# An antibody Fv against a STAS domain-containing protein

The starting design is an antibody Fv that sits across a helical face of its target, a STAS domain-containing protein, and reaches a neighbouring loop.

Target: MVPSLQLDTRVAPGCTTLVISGECDQDDVEVLEQALTVVVEGSSPVLIVDVSRLLFGDSVLLHFLLSAQRAQTAAGGRLEVRGPLAPAVERLLRETGTYEAFTVTGAGDAA

Starting design: VH: QVQLQESGPGLVKPSETLSLTCTVSGFSVSTYFWHWVRQAPGKGLEWLGVIFDGVFSAYNTPFTSRLTISVDTSKNQFSLKLSSVTAADTAVYYCARERFLYLDHWGQGTLVTVSS VL: EIVLTQSPDFQSVTPKEKVTITCRASQSVKTGLHWYQQKPDQSPKLLIKHANTLHSGIPSRFSGSGSGTDFTLTINSLEAEDAATYYCQQTYSSPPTFGQGTKLEIK

Numbering is sequential along each chain. All structures and binding outcomes here are computational predictions, not experimental measurements.

Heavy-chain CDR-H3 occupies the middle of the site, setting F100 and L101 against a largely hydrophobic surface, while its E98 and Y102 hydrogen-bond to target H63 and E33, respectively. CDR-H1 and CDR-H2 gather around target L66 and R70. The light chain covers target loop residues D25 and Q26, along with nearby V29 and E30.

Each candidate is built on and compared with the incumbent, the best design so far, initially the starting Fv.

## Heavy-chain S30->A/F52->L

Heavy-chain S30 makes a backbone hydrogen bond to target R70, and heavy-chain F52 rests against target L66 and R70. With alanine and leucine in their places, predicted affinity falls. The candidate has no reliable pose, so the contacts cannot explain the loss or assign it to either swap.

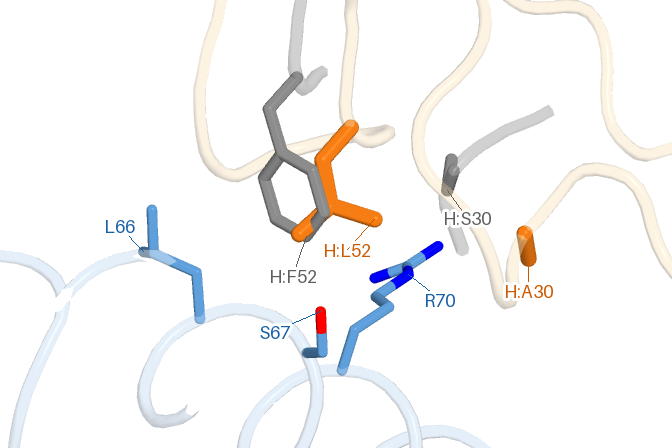
Heavy-chain S30->A/F52->L near target L66, S67 and R70, with old side chains gray, new ones orange and target residues blue. Each close-up shows one of several predicted models, with close polar atoms joined by dashes; the description keeps to bonds found in a majority of the models.

## Light-chain K30->F/Y92->V

Light-chain K30 forms a salt bridge with target D25, and both it and light-chain Y92 lie against target Q26. This candidate is less likely to bind, by the model, and its placement is uncertain. Two purely hydrophobic replacements may be a poor match for this polar, acidic loop.

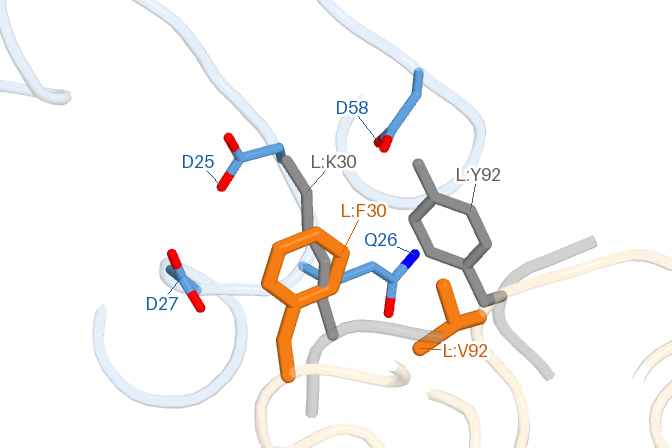
Light-chain K30->F/Y92->V beside target D25, Q26, D27 and D58.

## Light-chain G32->D/Y92->F

Light-chain G32 only grazes target Q26, the residue that light-chain Y92 leans on. The pair of swaps is expected to reduce affinity. No dependable pose emerges. A new carboxylate near an acidic loop could be unfavorable, though the missing tyrosine hydroxyl may also matter.

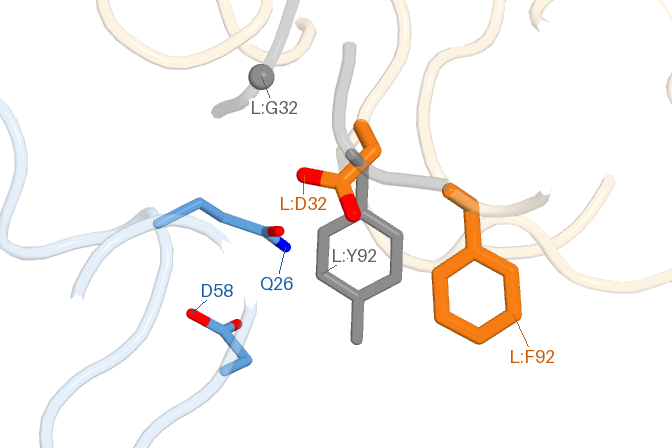
Light-chain G32->D/Y92->F with target Q26 and D58.

## Heavy-chain F33->M

In CDR-H1, heavy-chain F33 lays its ring against target H63 and L66. Methionine is predicted to be damaging here, and its contacts cannot be assigned. It is still hydrophobic, but a flexible chain probably substitutes poorly for a flat, rigid ring.

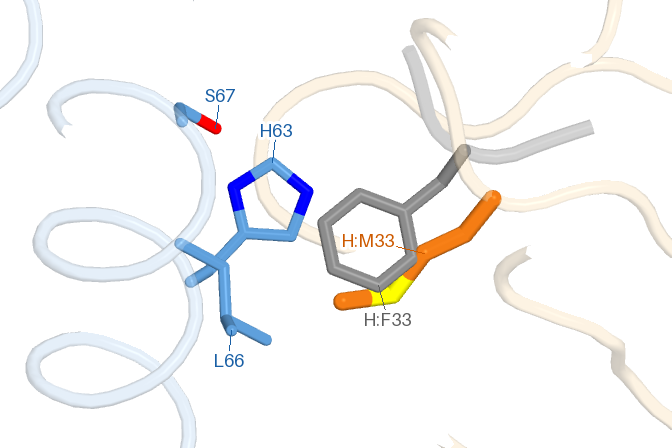
Heavy-chain F33->M beside target H63, L66 and S67.

## Light-chain T53->N/T91->L

Light-chain T53 hydrogen-bonds to target E30, while light-chain T91 brushes target Q26 and S59. Predicted affinity drops when both are replaced, and the binding geometry is unresolved. Leucine may be too bulky for its place, or asparagine may hydrogen-bond less well; the two effects cannot be separated.

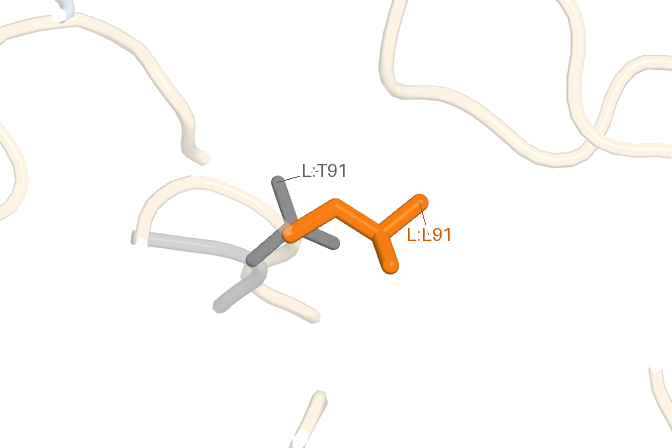
Light-chain T91->L, overlaid on the incumbent's pose, with no target residue near enough to draw.

## Heavy-chain L101->D/Y102->F

Heavy-chain L101 contacts target V60 and H63, and heavy-chain Y102 both touches and hydrogen-bonds to target E33. The model finds the candidate less likely to bind and gives it no trustworthy pose. Plausibly, aspartate puts a charge against nonpolar surface, while phenylalanine lacks the hydroxyl that bonds to the glutamate.

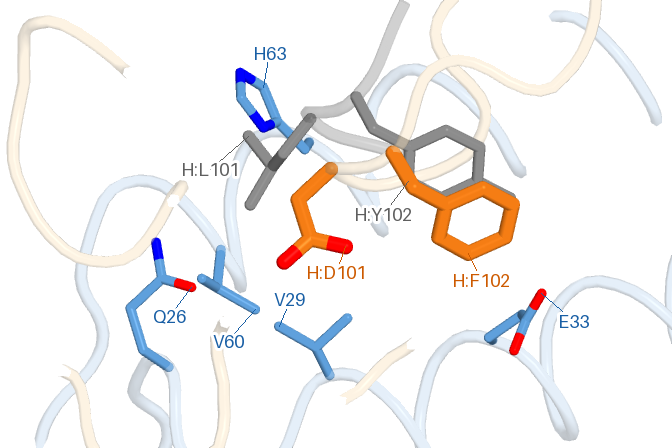
Heavy-chain L101->D/Y102->F among target Q26, V29, E33, V60 and H63.

## Light-chain T31->L

Light-chain T31, in CDR-L1, hydrogen-bonds to the backbone of target Q26. Leucine is expected to reduce affinity. Its position against the target is unclear, but its side chain cannot hydrogen-bond and needs more room, which suggests that a small polar residue fits better.

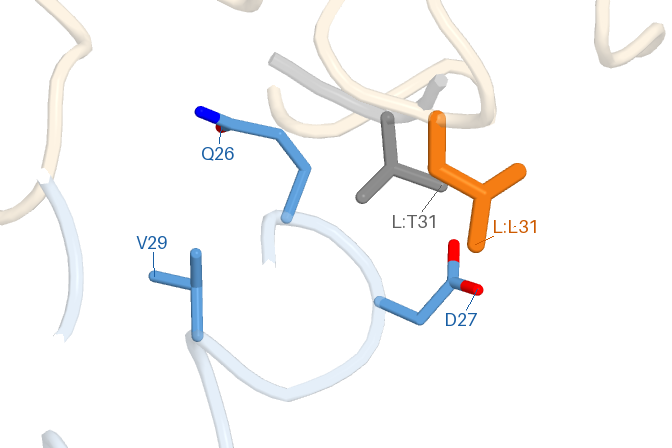
Light-chain T31->L next to target Q26, D27 and V29.

## Heavy-chain T31->Y/E98->H

Heavy-chain T31 has only marginal contact with target R70, whereas heavy-chain E98 hydrogen-bonds to target H63. Together the swaps are predicted to be damaging. With no settled pose, a disrupted glutamate–histidine pairing and crowding by the tyrosine both remain possible causes.

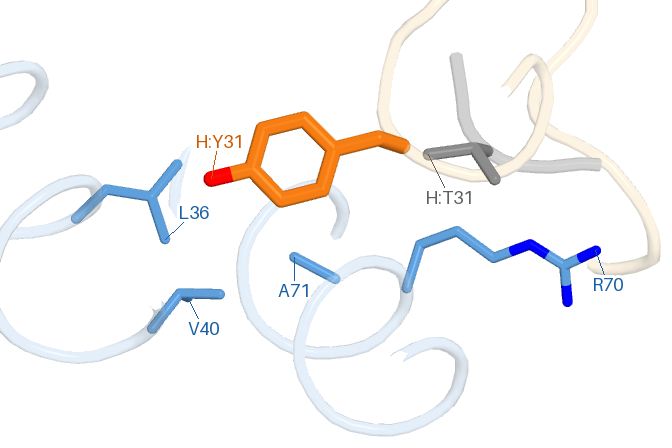
Heavy-chain T31->Y with target L36, V40, R70 and A71.

## Heavy-chain F33->L/Y102->H

These swaps replace the heavy-chain F33 ring on target H63 and L66, and the heavy-chain Y102 phenol bonded to target E33. Predicted affinity falls, leaving the starting design as the incumbent. The new contacts are uncertain. Leucine may cover the helix less well, and the shorter histidine may not reach the glutamate.

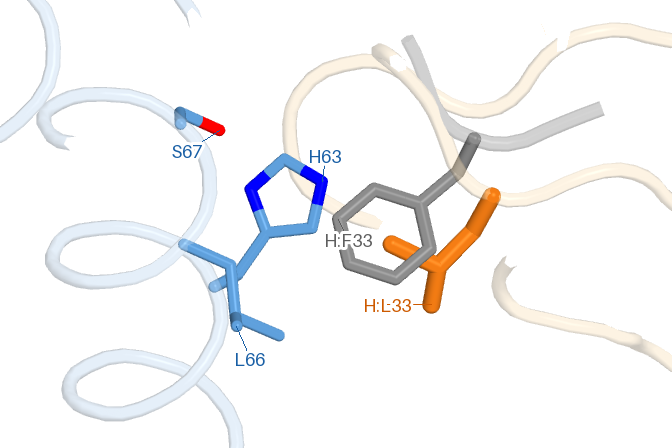
Heavy-chain F33->L near target H63, L66 and S67.

## Heavy-chain F100->L

Heavy-chain F100 sits at the centre of the site, among target V29, L32, E33, L36, V60 and F64. With leucine, predicted affinity rises, and this candidate becomes the incumbent.

The leucine keeps most of those neighbours, giving up target V60 and adding H63. Elsewhere, heavy-chain R99 gains a hydrogen bond to target T37, and light-chain T91 gains a backbone hydrogen bond to target Q26. A smaller hydrophobic side chain likely lets the surrounding loops settle into better polar contacts.

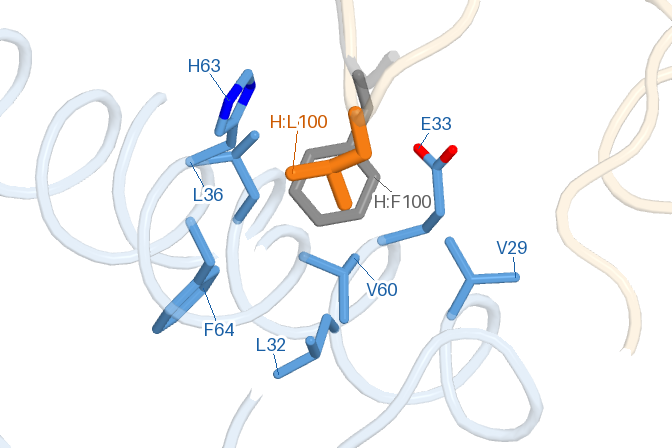
Heavy-chain F100->L among target V29, L32, E33, L36, V60, H63 and F64.

## Heavy-chain L101->F/Y102->K

In the new incumbent, heavy-chain L101 touches target Q26, V60 and H63, and heavy-chain Y102 still bonds to target E33. The candidate is far less likely to bind, by the model, and cannot be placed reliably. Phenylalanine may overfill the leucine's space. Lysine could in principle pair with the glutamate, but would not reproduce the tyrosine's ring packing.

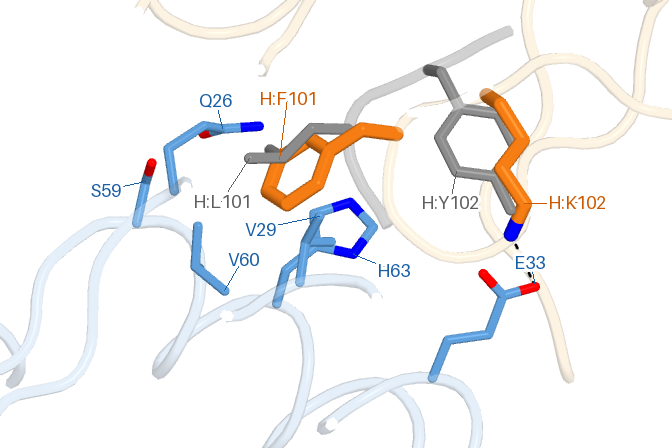
Heavy-chain L101->F/Y102->K with target Q26, V29, E33, S59, V60 and H63.

## Light-chain K30->Q

Glutamine removes the charge through which light-chain K30 pairs with target D25. The swap is predicted to be tolerated, with affinity about unchanged, and the incumbent keeps its lysine.

The glutamine lies against target D25 and Q26 and hydrogen-bonds to the Q26 backbone, while light-chain T91 loses its bond to that residue. Gains and losses seem to balance, implying that the salt bridge is replaceable.

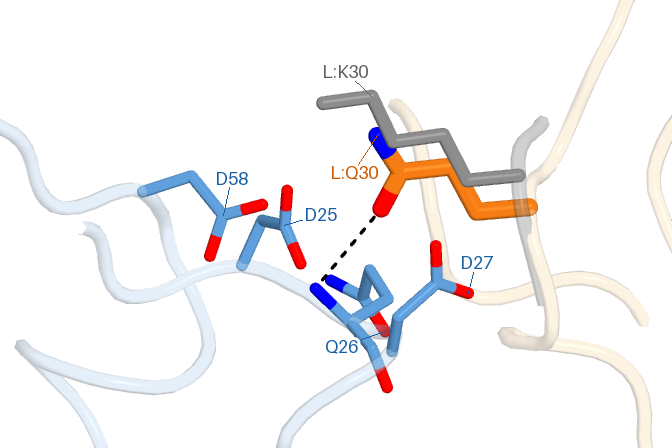
Light-chain K30->Q beside target D25, Q26, D27 and D58.

## Heavy-chain F33->M, with L100 in place

Heavy-chain F33 still meets target H63 and L66, and methionine is now tested alongside the altered CDR-H3. Predicted affinity falls sharply, with no credible pose to inspect. The same swap has now lost alone in two backgrounds, which strengthens the inference that the aromatic ring matters.

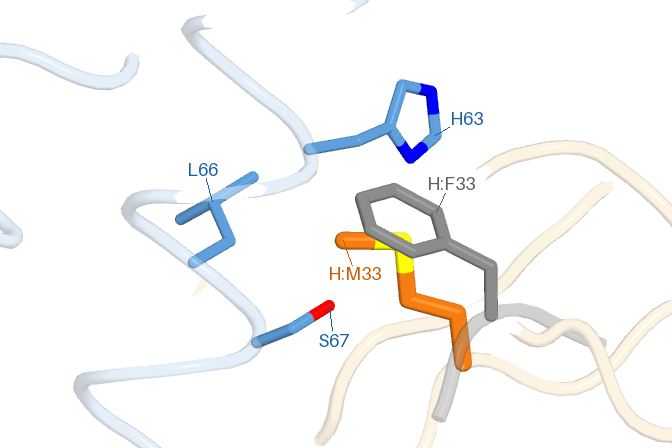
Heavy-chain F33->M with target H63, L66 and S67.

## Heavy-chain F52->L/G54->D

In CDR-H2, heavy-chain F52 covers target L66 and R70, and heavy-chain G54 just skims the same arginine. The pair is expected to enhance affinity, and both swaps pass into the incumbent.

The leucine retains both contacts, while the new aspartate finds no stable partner. Heavy-chain D53 exchanges its backbone hydrogen bond to target R70 for a salt bridge, and heavy-chain V55 loses contact with target L66 and T98. The loop may be rearranging in favor of that charge pair, but neither swap can be credited alone. The same leucine was part of an unfavorable pair with heavy-chain S30->A, so the accompanying changes appear to matter.

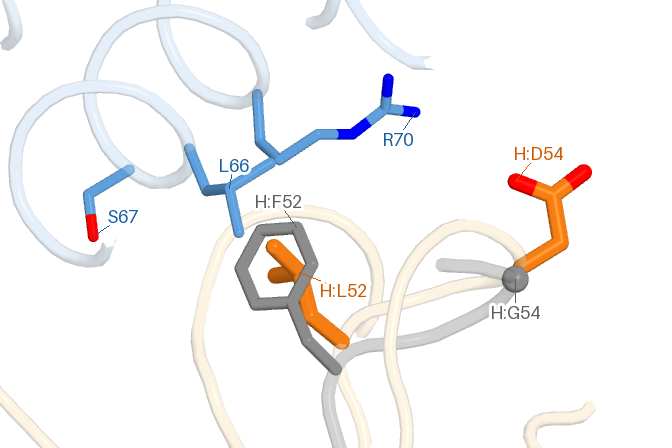
Heavy-chain F52->L/G54->D near target L66, S67 and R70.

## Heavy-chain W34->M

Heavy-chain W34, in CDR-H1, has no lasting contact with the target. Methionine is predicted to be advantageous and is carried forward. It makes no steady contact either, so the interface contacts do not explain the gain. This position usually faces into the antibody domain and might influence how the adjacent heavy-chain F33 is presented.

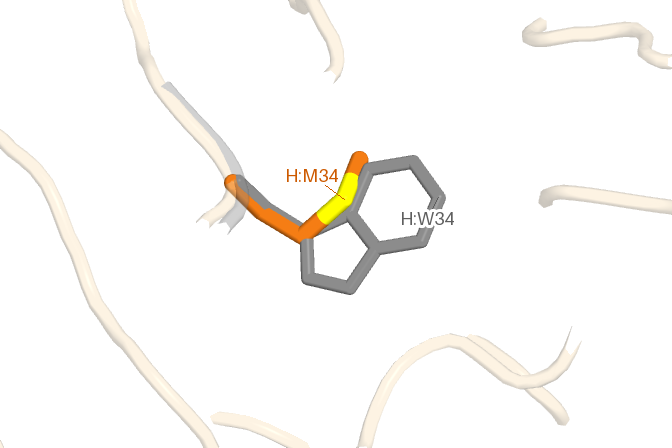
Heavy-chain W34->M, with no target residue close enough to show.

## Heavy-chain L100->F

Heavy-chain L100 now contacts target L32, E33, L36, H63 and F64, and this swap restores the original phenylalanine. It is expected to reduce affinity greatly, so leucine stays.

The ring adds target V29 and V60, light-chain K30 picks up target Q26, and light-chain T53 bonds to target E30. However, heavy-chain R99 loses its hydrogen bond to the target E33 backbone and its packing against L36, and heavy-chain L101 leaves target Q26. The larger ring probably displaces its CDR-H3 neighbours, at a cost that the added contacts do not repay.

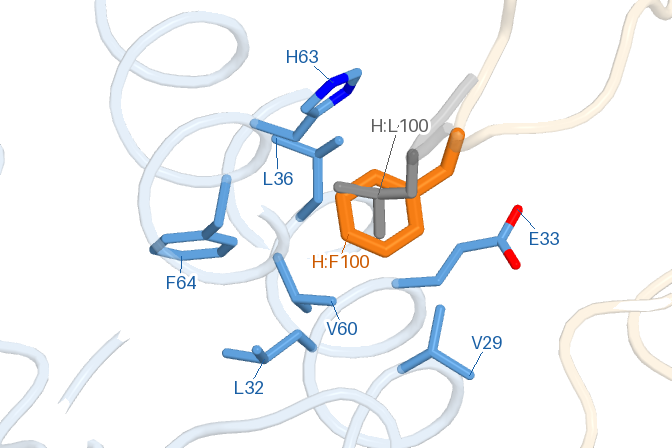
Heavy-chain L100->F among target V29, L32, E33, L36, V60, H63 and F64.

## The final design: heavy-chain W34->M/F52->L/G54->D/F100->L

The last incumbent is the best design overall and is far more likely to bind than the start, by the model. Its interface is predicted with confidence, and its light chain is unchanged.

Final design: VH: QVQLQESGPGLVKPSETLSLTCTVSGFSVSTYFMHWVRQAPGKGLEWLGVILDDVFSAYNTPFTSRLTISVDTSKNQFSLKLSSVTAADTAVYYCARERLLYLDHWGQGTLVTVSS VL: EIVLTQSPDFQSVTPKEKVTITCRASQSVKTGLHWYQQKPDQSPKLLIKHANTLHSGIPSRFSGSGSGTDFTLTINSLEAEDAATYYCQQTYSSPPTFGQGTKLEIK

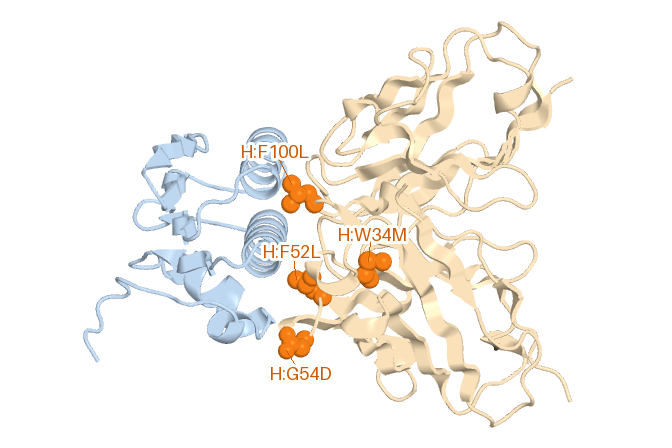
The whole final complex, with the target pale blue, the binder pale orange and the side chains that differ from the start as orange spheres.

## What this target wants from a binder

At the centre, the predictions favor a moderately sized hydrophobic residue: leucine over phenylalanine at heavy-chain 100, against target L32, L36 and F64, a preference seen in both directions. Beside it, heavy-chain R99 engages target E33, L36 and T37. They also favor keeping heavy-chain E98 for target H63, heavy-chain L101 for target V60 and heavy-chain Y102 for target E33, although these were changed only in paired swaps.

Around target L66 and R70, the preferred arrangement is an aromatic ring at heavy-chain 33, hydrophobic packing at 52 and an acid at 53 to meet the arginine. Heavy-chain L52 and D54 are supported as a pair, and heavy-chain M34 appears to help indirectly.

At the target's D25–Q26 loop, the predictions favor polar partners: lysine or glutamine at light-chain 30 and threonine at light-chain 31. Less direct evidence supports keeping light-chain G32, T53, T91 and Y92.

The clearest things to avoid are methionine at heavy-chain 33, phenylalanine at heavy-chain 100 and leucine at light-chain 31. More tentatively, the predictions disfavor charge or extra bulk at heavy-chain 101, and new hydrophobic or acidic side chains facing the target's polar loop.